# Binding a helical surface of a DUF6922 protein

The surface covered by the binder is built mostly from helices, with a little loop between and beside them, and it mixes aromatic, aliphatic and positively charged side chains. It belongs to a DUF6922 domain-containing protein from Candidatus Gottesmanbacteria, and the sequence used here may be one domain of that protein. The binder is a helical miniprotein of 69 residues.

Target sequence: MENAKLPTSLPREFYRYFWDVNAEKLNPAEHPKYVINRLMNIGNVPSIRWMRQSFSQELIVETVKTVRDFSSTTAMFWAHFYHIPREEVTCMQEPYLSMRRKFWHD

Starting binder: QKEKDENKEQKKFLKALGKFIKKYGKLAEKKNGKLSEKDIKELKKEAEKYEDIDPDFKDFFDEFIEEAQ

Here is the predicted structure of the unmutated complex.
Amino acid sequence: MENAKLPTSLPREFYRYFWDVNAEKLNPAEHPKYVINRLMNIGNVPSIRWMRQSFSQELIVETVKTVRDFSSTTAMFWAHFYHIPREEVTCMQEPYLSMRRKFWHD
Amino acid sequence: QKEKDENKEQKKFLKALGKFIKKYGKLAEKKNGKLSEKDIKELKKEAEKYEDIDPDFKDFFDEFIEEAQ
């Protein structure tokens, strides 16, 4: 019923994970995949819980599937956590492939 | 000074997370995602090692193990 509860600013305790940008000006609602990806790679438990509370599971799953900036180990962890088939995770493919093209064709 | 201490804690946490993810990932890959009860016990035992570092870490990974089955 209520519209989005997406955060429009990053909690200050998590600024240290976003050293490559101006974390004070980073709007997670405008850059959700970037925020999700960064915290999944290097965040602590509180930041990961905040991420899971702040973004829909659908958006988190889409991030795991499409973002290339994961180590294979990290990508495998989150793919198993969200029950995402390996074939659908871009950064675990060689070469990089569209999910729809390979997903359901033998 | 405080930033140095926070970086040390972050490094310890990232190390522990990486070790857990690596162990989990290798087991899941070898068994095509079909972990046995013995495998689950082993992963929970591994998560217990991190309770002194971050008590939320163990609870987080216990939740992870339950939801991933």

All structures and binding outcomes here are computed predictions, and none has been measured experimentally. Every mutation is in the binder. Each variant is built on, and compared with, the best design so far, called the baseline.

## Binder helices 1 and 3

The first variant combines Phe20→His in helix 1 with Phe61→Leu and Glu63→Ser in helix 3, and it is expected to hurt binding. Neither it nor the starting design can be placed reliably on the target, so contacts cannot explain the difference.

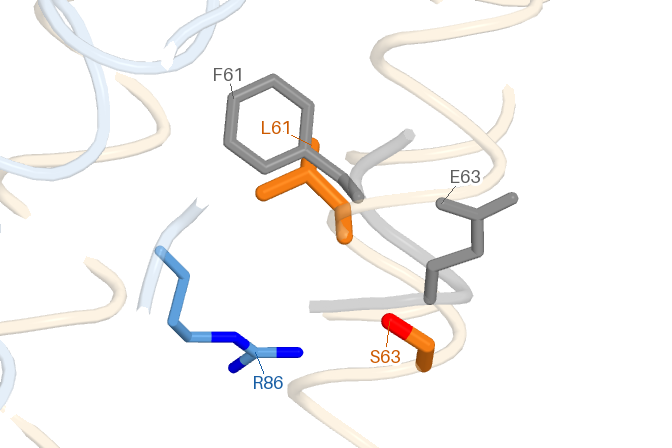
Glu63→Ser and Phe61→Leu are shown with target Arg86, the old binder laid onto the new pose; in the close-ups, old side chains are gray, new ones orange and target residues blue. Dashes in these pictures mark polar contacts in a single prediction; only those that persist from model to model count as bonds in the text.

Tyr24→Thr with Phe60→Val is also predicted to hurt. Each helix trades an aromatic ring for a small branched side chain, reducing the surface available for packing, but the binder's position remains uncertain.

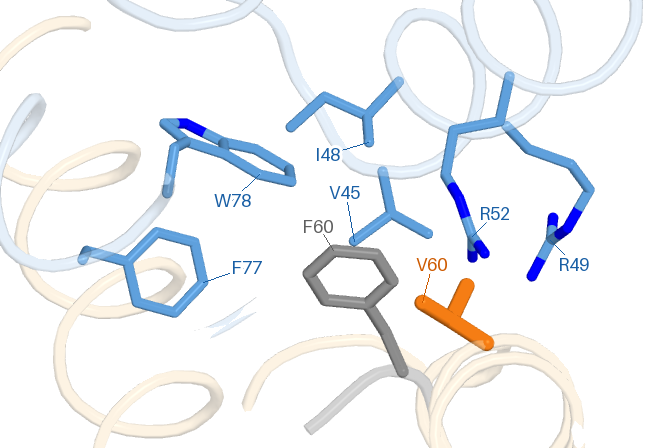
Phe60→Val is drawn with target Val45, Ile48, Arg49, Arg52, Phe77 and Trp78.

Glu29→Gln in helix 1, with Asp59→Glu and Phe64→Tyr in helix 3, lowers expected binding. The changes are chemically conservative, and there is no dependable arrangement in which to judge them.

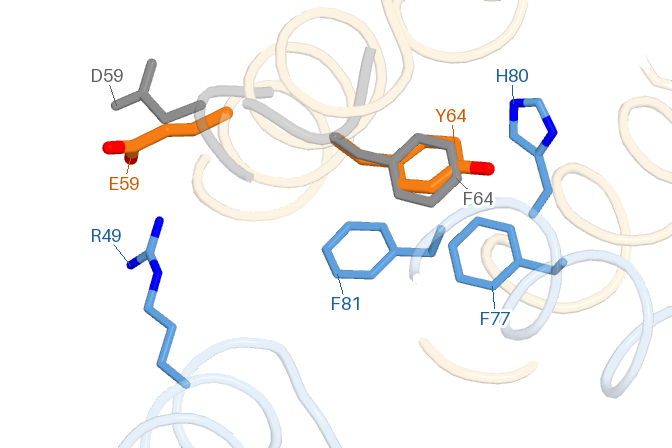
Phe64→Tyr and Asp59→Glu appear with target Arg49, Phe77, His80 and Phe81.

At the binder's C-terminal end, Phe64→Gln, Glu67→Ala and Gln69→Asn are together expected to hurt. Helix 3 gives up a ring and a negative charge, though without a settled docking neither loss can be tied to the target.

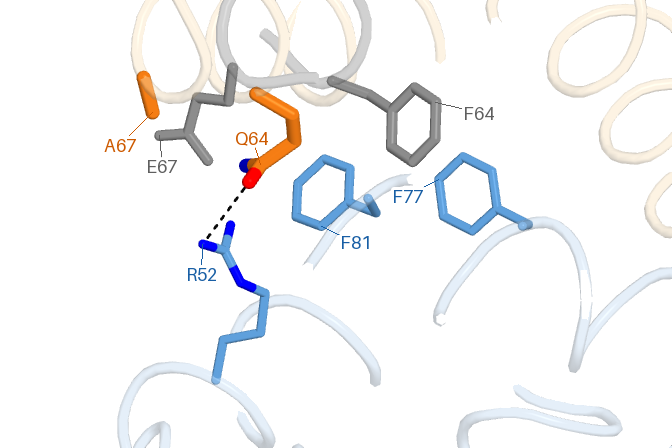
Phe64→Gln and Glu67→Ala are shown beside target Arg52, Phe77 and Phe81.

Phe13→Trp in helix 1, Asp54→His in a loop and Glu63→Ala in helix 3 give a weaker prediction. This variant adds bulk and removes acidic groups, and its placement is still unresolved.

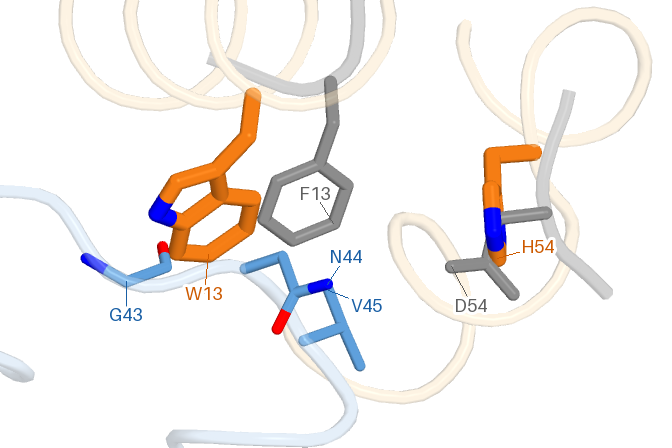
Phe13→Trp and Asp54→His are drawn with target Gly43, Asn44 and Val45.

Combining Glu29→Gln, Phe60→Ile and Glu63→Ala is likewise expected to hurt. Again there are no trustworthy contacts to interpret, and the starting design remains the baseline.

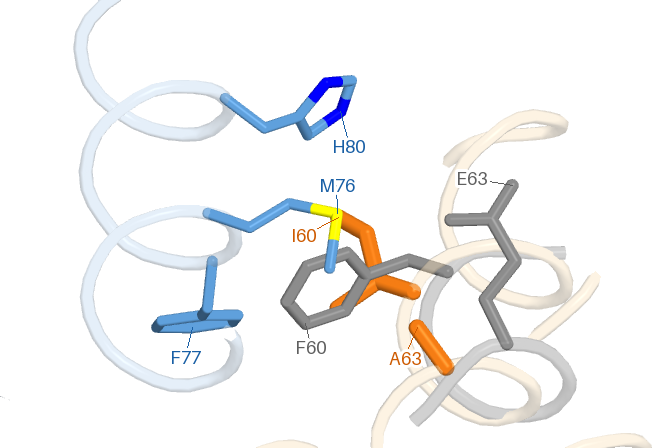
Phe60→Ile and Glu63→Ala appear with target Met76, Phe77 and His80, the old binder laid onto the new pose.

## Around target Phe77

Glu9→Ala and Ile21→Gln, both in helix 1, are expected to help greatly, and both are carried forward. The binder now takes a defined position, with its Gln21 against target Phe77, while its Ala9 makes no lasting contact. Glutamine can lay its methylene groups on a ring and leave its amide near water, which may suit this spot. Alanine favors helix formation and could contribute indirectly, so the credit belongs to the pair.

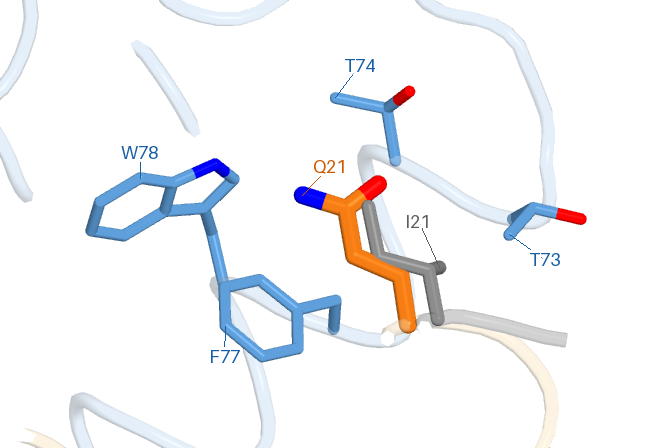
Ile21→Gln is shown with target Thr73, Thr74, Phe77 and Trp78.

Phe20→Tyr, Tyr24→Asn and Glu67→Thr are expected to hurt badly, and the baseline stands. In the baseline, binder Phe20 and Tyr24 both lean on target Phe77, while binder Glu67 forms a salt bridge with target Arg52 and rests on target Phe81. The variant has no reliable placement at all. Disturbing ring packing and a charge pair at once is a plausible cause, although their shares cannot be separated.

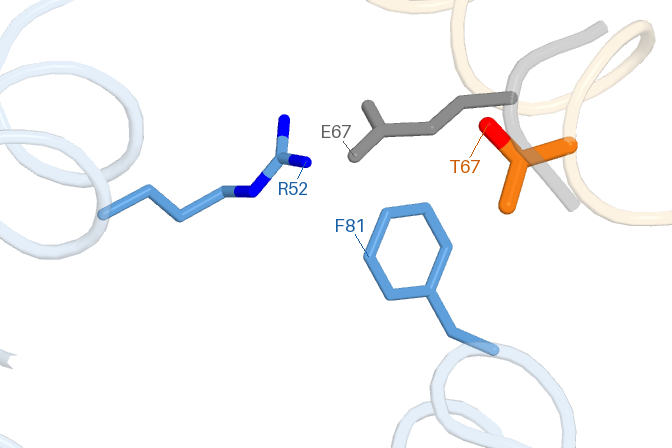
Glu67→Thr is drawn beside target Arg52 and Phe81.

## The aromatic patch and its margins

Gln10→His, Gly25→Ile and Asp56→Glu bring a large predicted gain, and all join the baseline. Binder His10 retains the glutamine's packing on target Tyr17 and its hydrogen bond to the backbone of target Ile42, and adds contact with target Asn44. Where the glycine only grazed target Met76 and His80, binder Ile25 covers both, along with target Thr73 and Phe77. In helix 3, the longer Glu56 settles against target Val45, which the aspartate only brushed, and forms a salt bridge with target Arg49.

Binder Tyr24 also extends its contact to target His80 and Phe81, while the backbone of binder Ala68 loses a hydrogen bond to target His83. Filling the space beside a glycine with a nonpolar side chain is an attractive explanation, but all three sites gain contacts together.

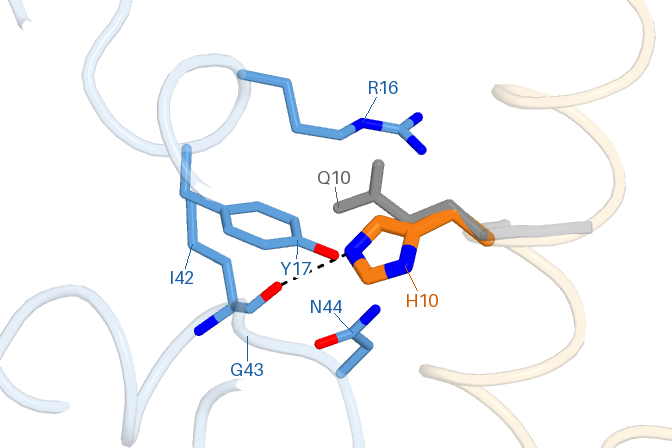
Gln10→His appears with target Arg16, Tyr17, Ile42, Gly43 and Asn44.

Asp54→Tyr, Phe64→Tyr and Ala68→Trp are expected to hurt severely and are not kept. Binder Tyr54 loses the aspartate's faint contact with target Val45. Binder Tyr64 stays on target Phe77, Trp78 and Phe81 but leaves target Arg52, and binder Trp68 reaches only target Phe81, as the alanine did. Elsewhere, binder Phe20 comes off target Phe77 and binder Glu56 loses its salt bridge. The added bulk finds no new partners and may push the helices out of position.

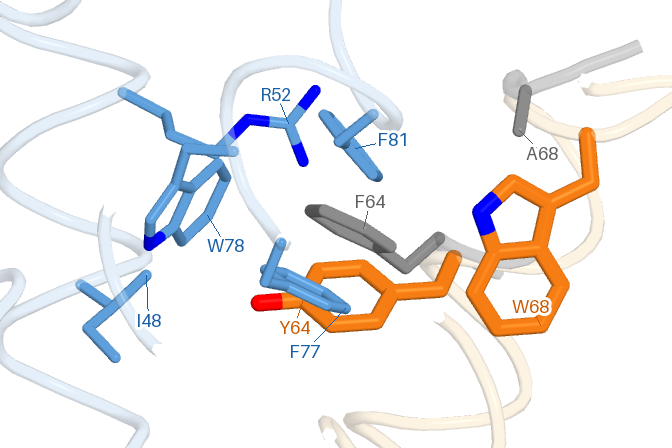
Phe64→Tyr and Ala68→Trp are shown with target Ile48, Arg52, Phe77, Trp78 and Phe81.

Leu17→Phe, Ala28→Phe and Phe64→Leu are expected to help, and this variant becomes the baseline. Binder Leu17 had no consistent partner, whereas Phe17 reaches target Ile48, Phe77 and Trp78. Binder Phe28 keeps the alanine's contact with target His80 and adds target His83. Binder Leu64 gives up target Arg52 but stays on target Phe77, Trp78 and Phe81, and binder Gln21 picks up target Thr73.

Binder positions 17 and 64 now meet the same target rings from different helices. A smaller residue on one side may make room for a larger one on the other, though no variant isolates that trade.

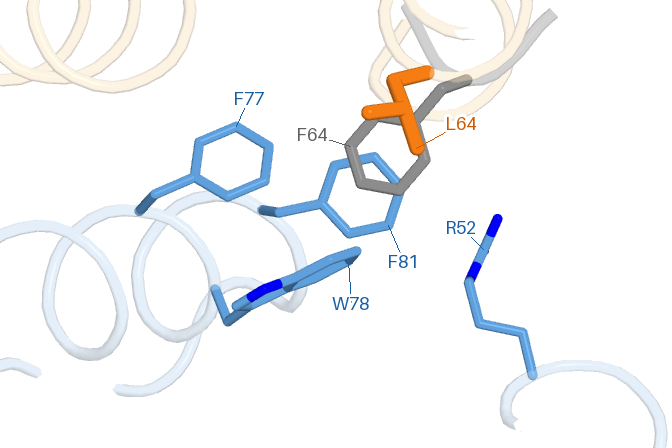
Phe64→Leu is drawn with target Arg52, Phe77, Trp78 and Phe81.

Gln1→Asn with Tyr24→Phe is expected to make little difference, so the baseline is unchanged. The binder's first residue has no stable target contact in either form. Binder Phe24 lies against target Phe77, His80 and Phe81 just as the tyrosine does, suggesting that the ring does the work and the hydroxyl is optional.

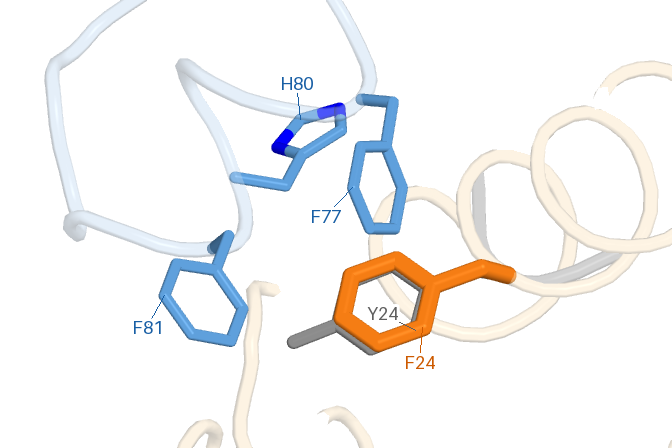
Tyr24→Phe appears beside target Phe77, His80 and Phe81.

## Near target Ile42 and Arg16

Leu14→Arg, Glu56→Val and Asp59→Glu leave predicted binding about level and are not adopted. Binder Arg14 touches target Ile42 as the leucine does, presumably through its hydrocarbon stem. Binder Val56 keeps contact with target Val45 but cannot form the salt bridge to target Arg49, which binder position 59 only skims with either acid. The salt bridge from position 56 therefore looks dispensable here.

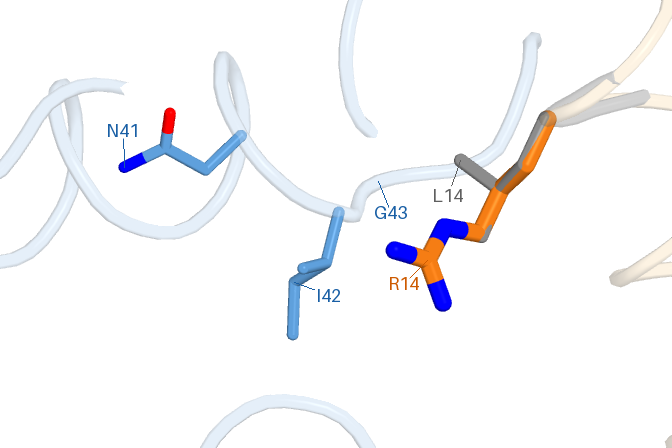
Leu14→Arg is shown with target Asn41, Ile42 and Gly43.

Asn7→Asp in helix 1 and Glu51→Lys in helix 2 are expected neither to help nor to hurt, and the baseline stays. Binder position 7 exchanges a hydrogen bond to target Arg16 for a salt bridge, and binder Glu29 gains one with target Arg86. Binder position 51 engages the target in neither form. Charge pairs at the margin of an interface compete with water, which may explain the lack of benefit.

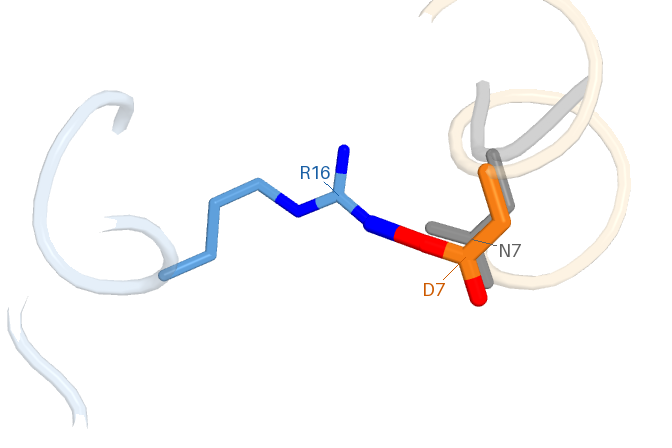
Asn7→Asp is drawn beside target Arg16.

## Along binder helix 1 and across to target Arg52

Gln21→Tyr, Phe28→Leu and Glu29→Met cause a steep fall in expected binding and are set aside. Binder Tyr21 stays on target Phe77, moves from target Thr73 to Thr74, and hydrogen bonds to target Trp78. Binder Leu28 keeps target His80 but loses His83. Binder Met29 only brushes target Met76, whereas the glutamate lay against target His80 and hydrogen bonded to it.

Binder Tyr24 and Ala68 gain contacts with target His80, but binder Phe17 loses target Phe77 and Trp78, and binder Phe13 loses target Ile48. The new tyrosine may be crowding Phe17 out, in which case a fresh hydrogen bond comes at the expense of central packing.

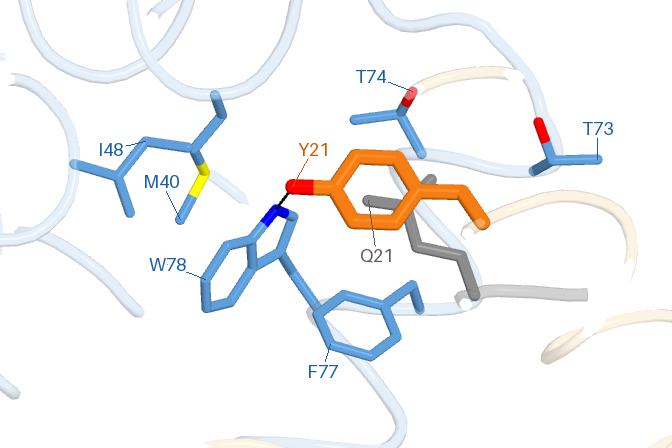
Gln21→Tyr appears with target Met40, Ile48, Thr73, Thr74, Phe77 and Trp78.

His10→Asn with Leu64→Phe is expected to hurt, and neither is retained. Binder Asn10 preserves the hydrogen bond to the backbone of target Ile42 but no longer lies against target Tyr17 and Asn44. Binder Phe64 meets the same target rings as the leucine, yet binder Ala68 loses target Phe81. Binder Glu6 gains a salt bridge to target Arg16, evidently too little to compensate. Lost packing at position 10, crowding at 64, or both could be responsible.

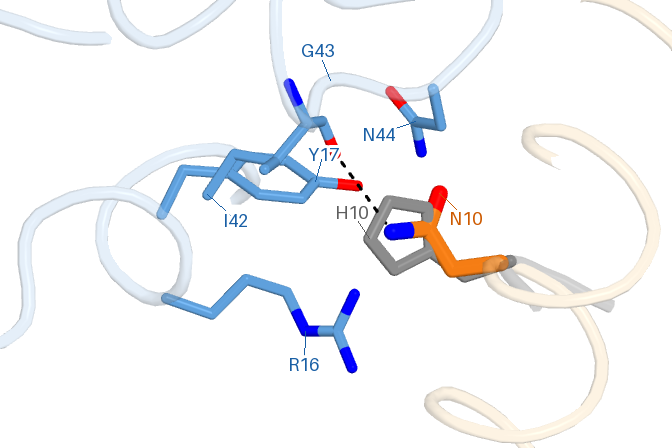
His10→Asn is shown with target Arg16, Tyr17, Ile42, Gly43 and Asn44.

With Phe28→Ser, Asp59→Gln and Glu67→Asp, expected binding hardly moves, and the baseline holds. Binder Ser28 leaves target His83 and only grazes target His80, while binder Gln59 remains at the fringe of target Arg49. Binder Asp67 loses target Phe81 but keeps the salt bridge to target Arg52. Binder Glu29 loses its hydrogen bond to target His80, binder Leu64 leaves target Phe77, and the backbone of binder Asn32 gains a hydrogen bond to target His83. The ring at position 28 thus seems less important than its contacts suggest.

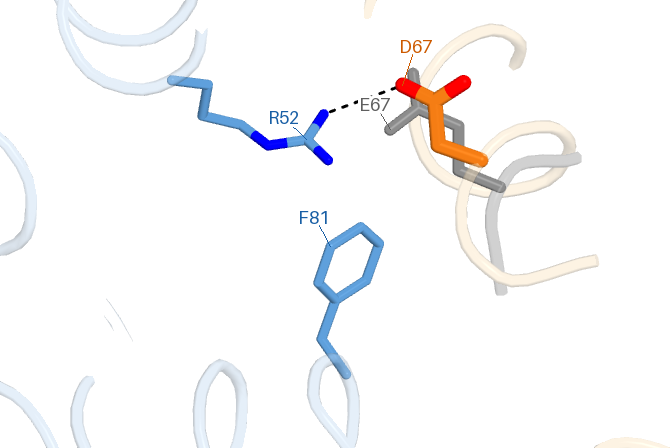
Glu67→Asp is drawn beside target Arg52 and Phe81.

Leu14→Phe, Phe28→Leu and Glu67→Met are expected to hurt greatly and are dropped. Binder Phe14 leaves target Ile42 and makes only glancing contact with target Asn41. Binder Leu28 again loses target His83, and binder Glu29 separates from target His80. Binder Met67 lies against target Arg52 and Phe81 but has no charge for a salt bridge. Since aspartate is tolerated there, losing the acid is a reasonable suspect, although the changes in helix 1 may matter as much.

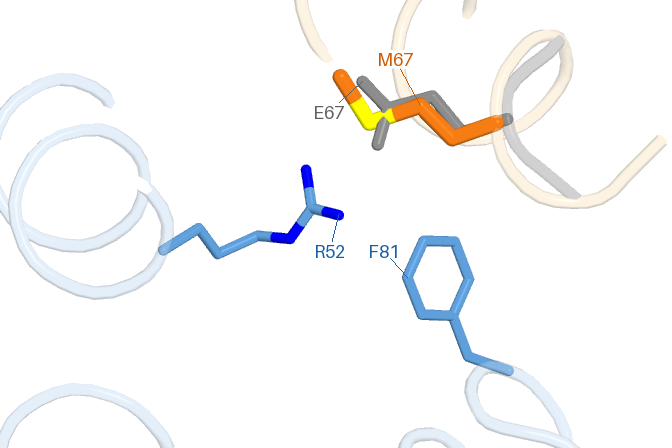
Glu67→Met appears beside target Arg52 and Phe81.

## The whole interface

The best design carries Glu9→Ala, Gln10→His, Leu17→Phe, Ile21→Gln, Gly25→Ile, Ala28→Phe, Asp56→Glu and Phe64→Leu. It is predicted to bind far better than the starting design, with a confidently modelled interface.

Final binder: QKEKDENKAHKKFLKAFGKFQKKYIKLFEKKNGKLSEKDIKELKKEAEKYEDIDPEFKDFFDELIEEAQ

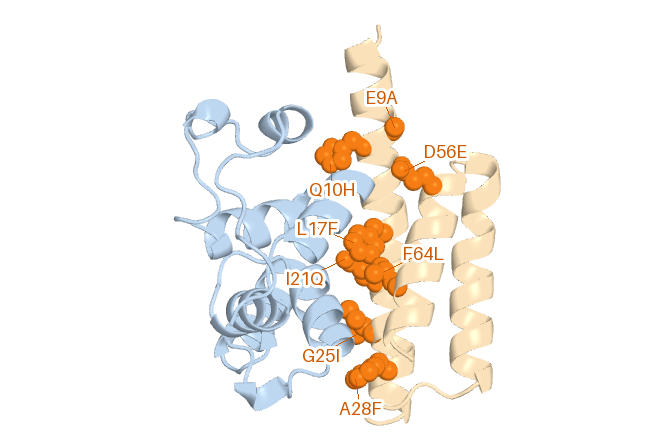
The whole complex is shown with the target pale blue, the binder pale orange, and side chains that differ from the start as orange spheres.

The predictions favor close, mostly nonpolar coverage of target Phe77 and its neighbors Trp78, His80 and Phe81. Binder helix 1 supplies rings at 17, 20 and 24, glutamine at 21 and a branched hydrophobic residue at 25, with either phenylalanine or tyrosine serving at 24. Helix 3 adds the compact Leu64 and Ala68. Binder Phe13 and Phe60 extend the coverage over target Val45 and Ile48.

Around this center, the favored designs have a side chain at binder position 10 that both packs and hydrogen bonds, as histidine does, a flexible chain against target Ile42 at 14, and an acid facing target Arg52 at 67. Binder Glu63 pairs with target Arg49. Binder positions 7, 56 and 59 look more forgiving, as does 28 with serine, although both variants with leucine there fare poorly.

The predictions argue against large rings at binder positions 14, 21, 64 and 68, small polar residues at 24, and removal of the charge at 67. Because every variant combines mutations, these are inferences from patterns. Overall, the models favor a snug fit over the target's aromatic patch more than additional salt bridges at its edge.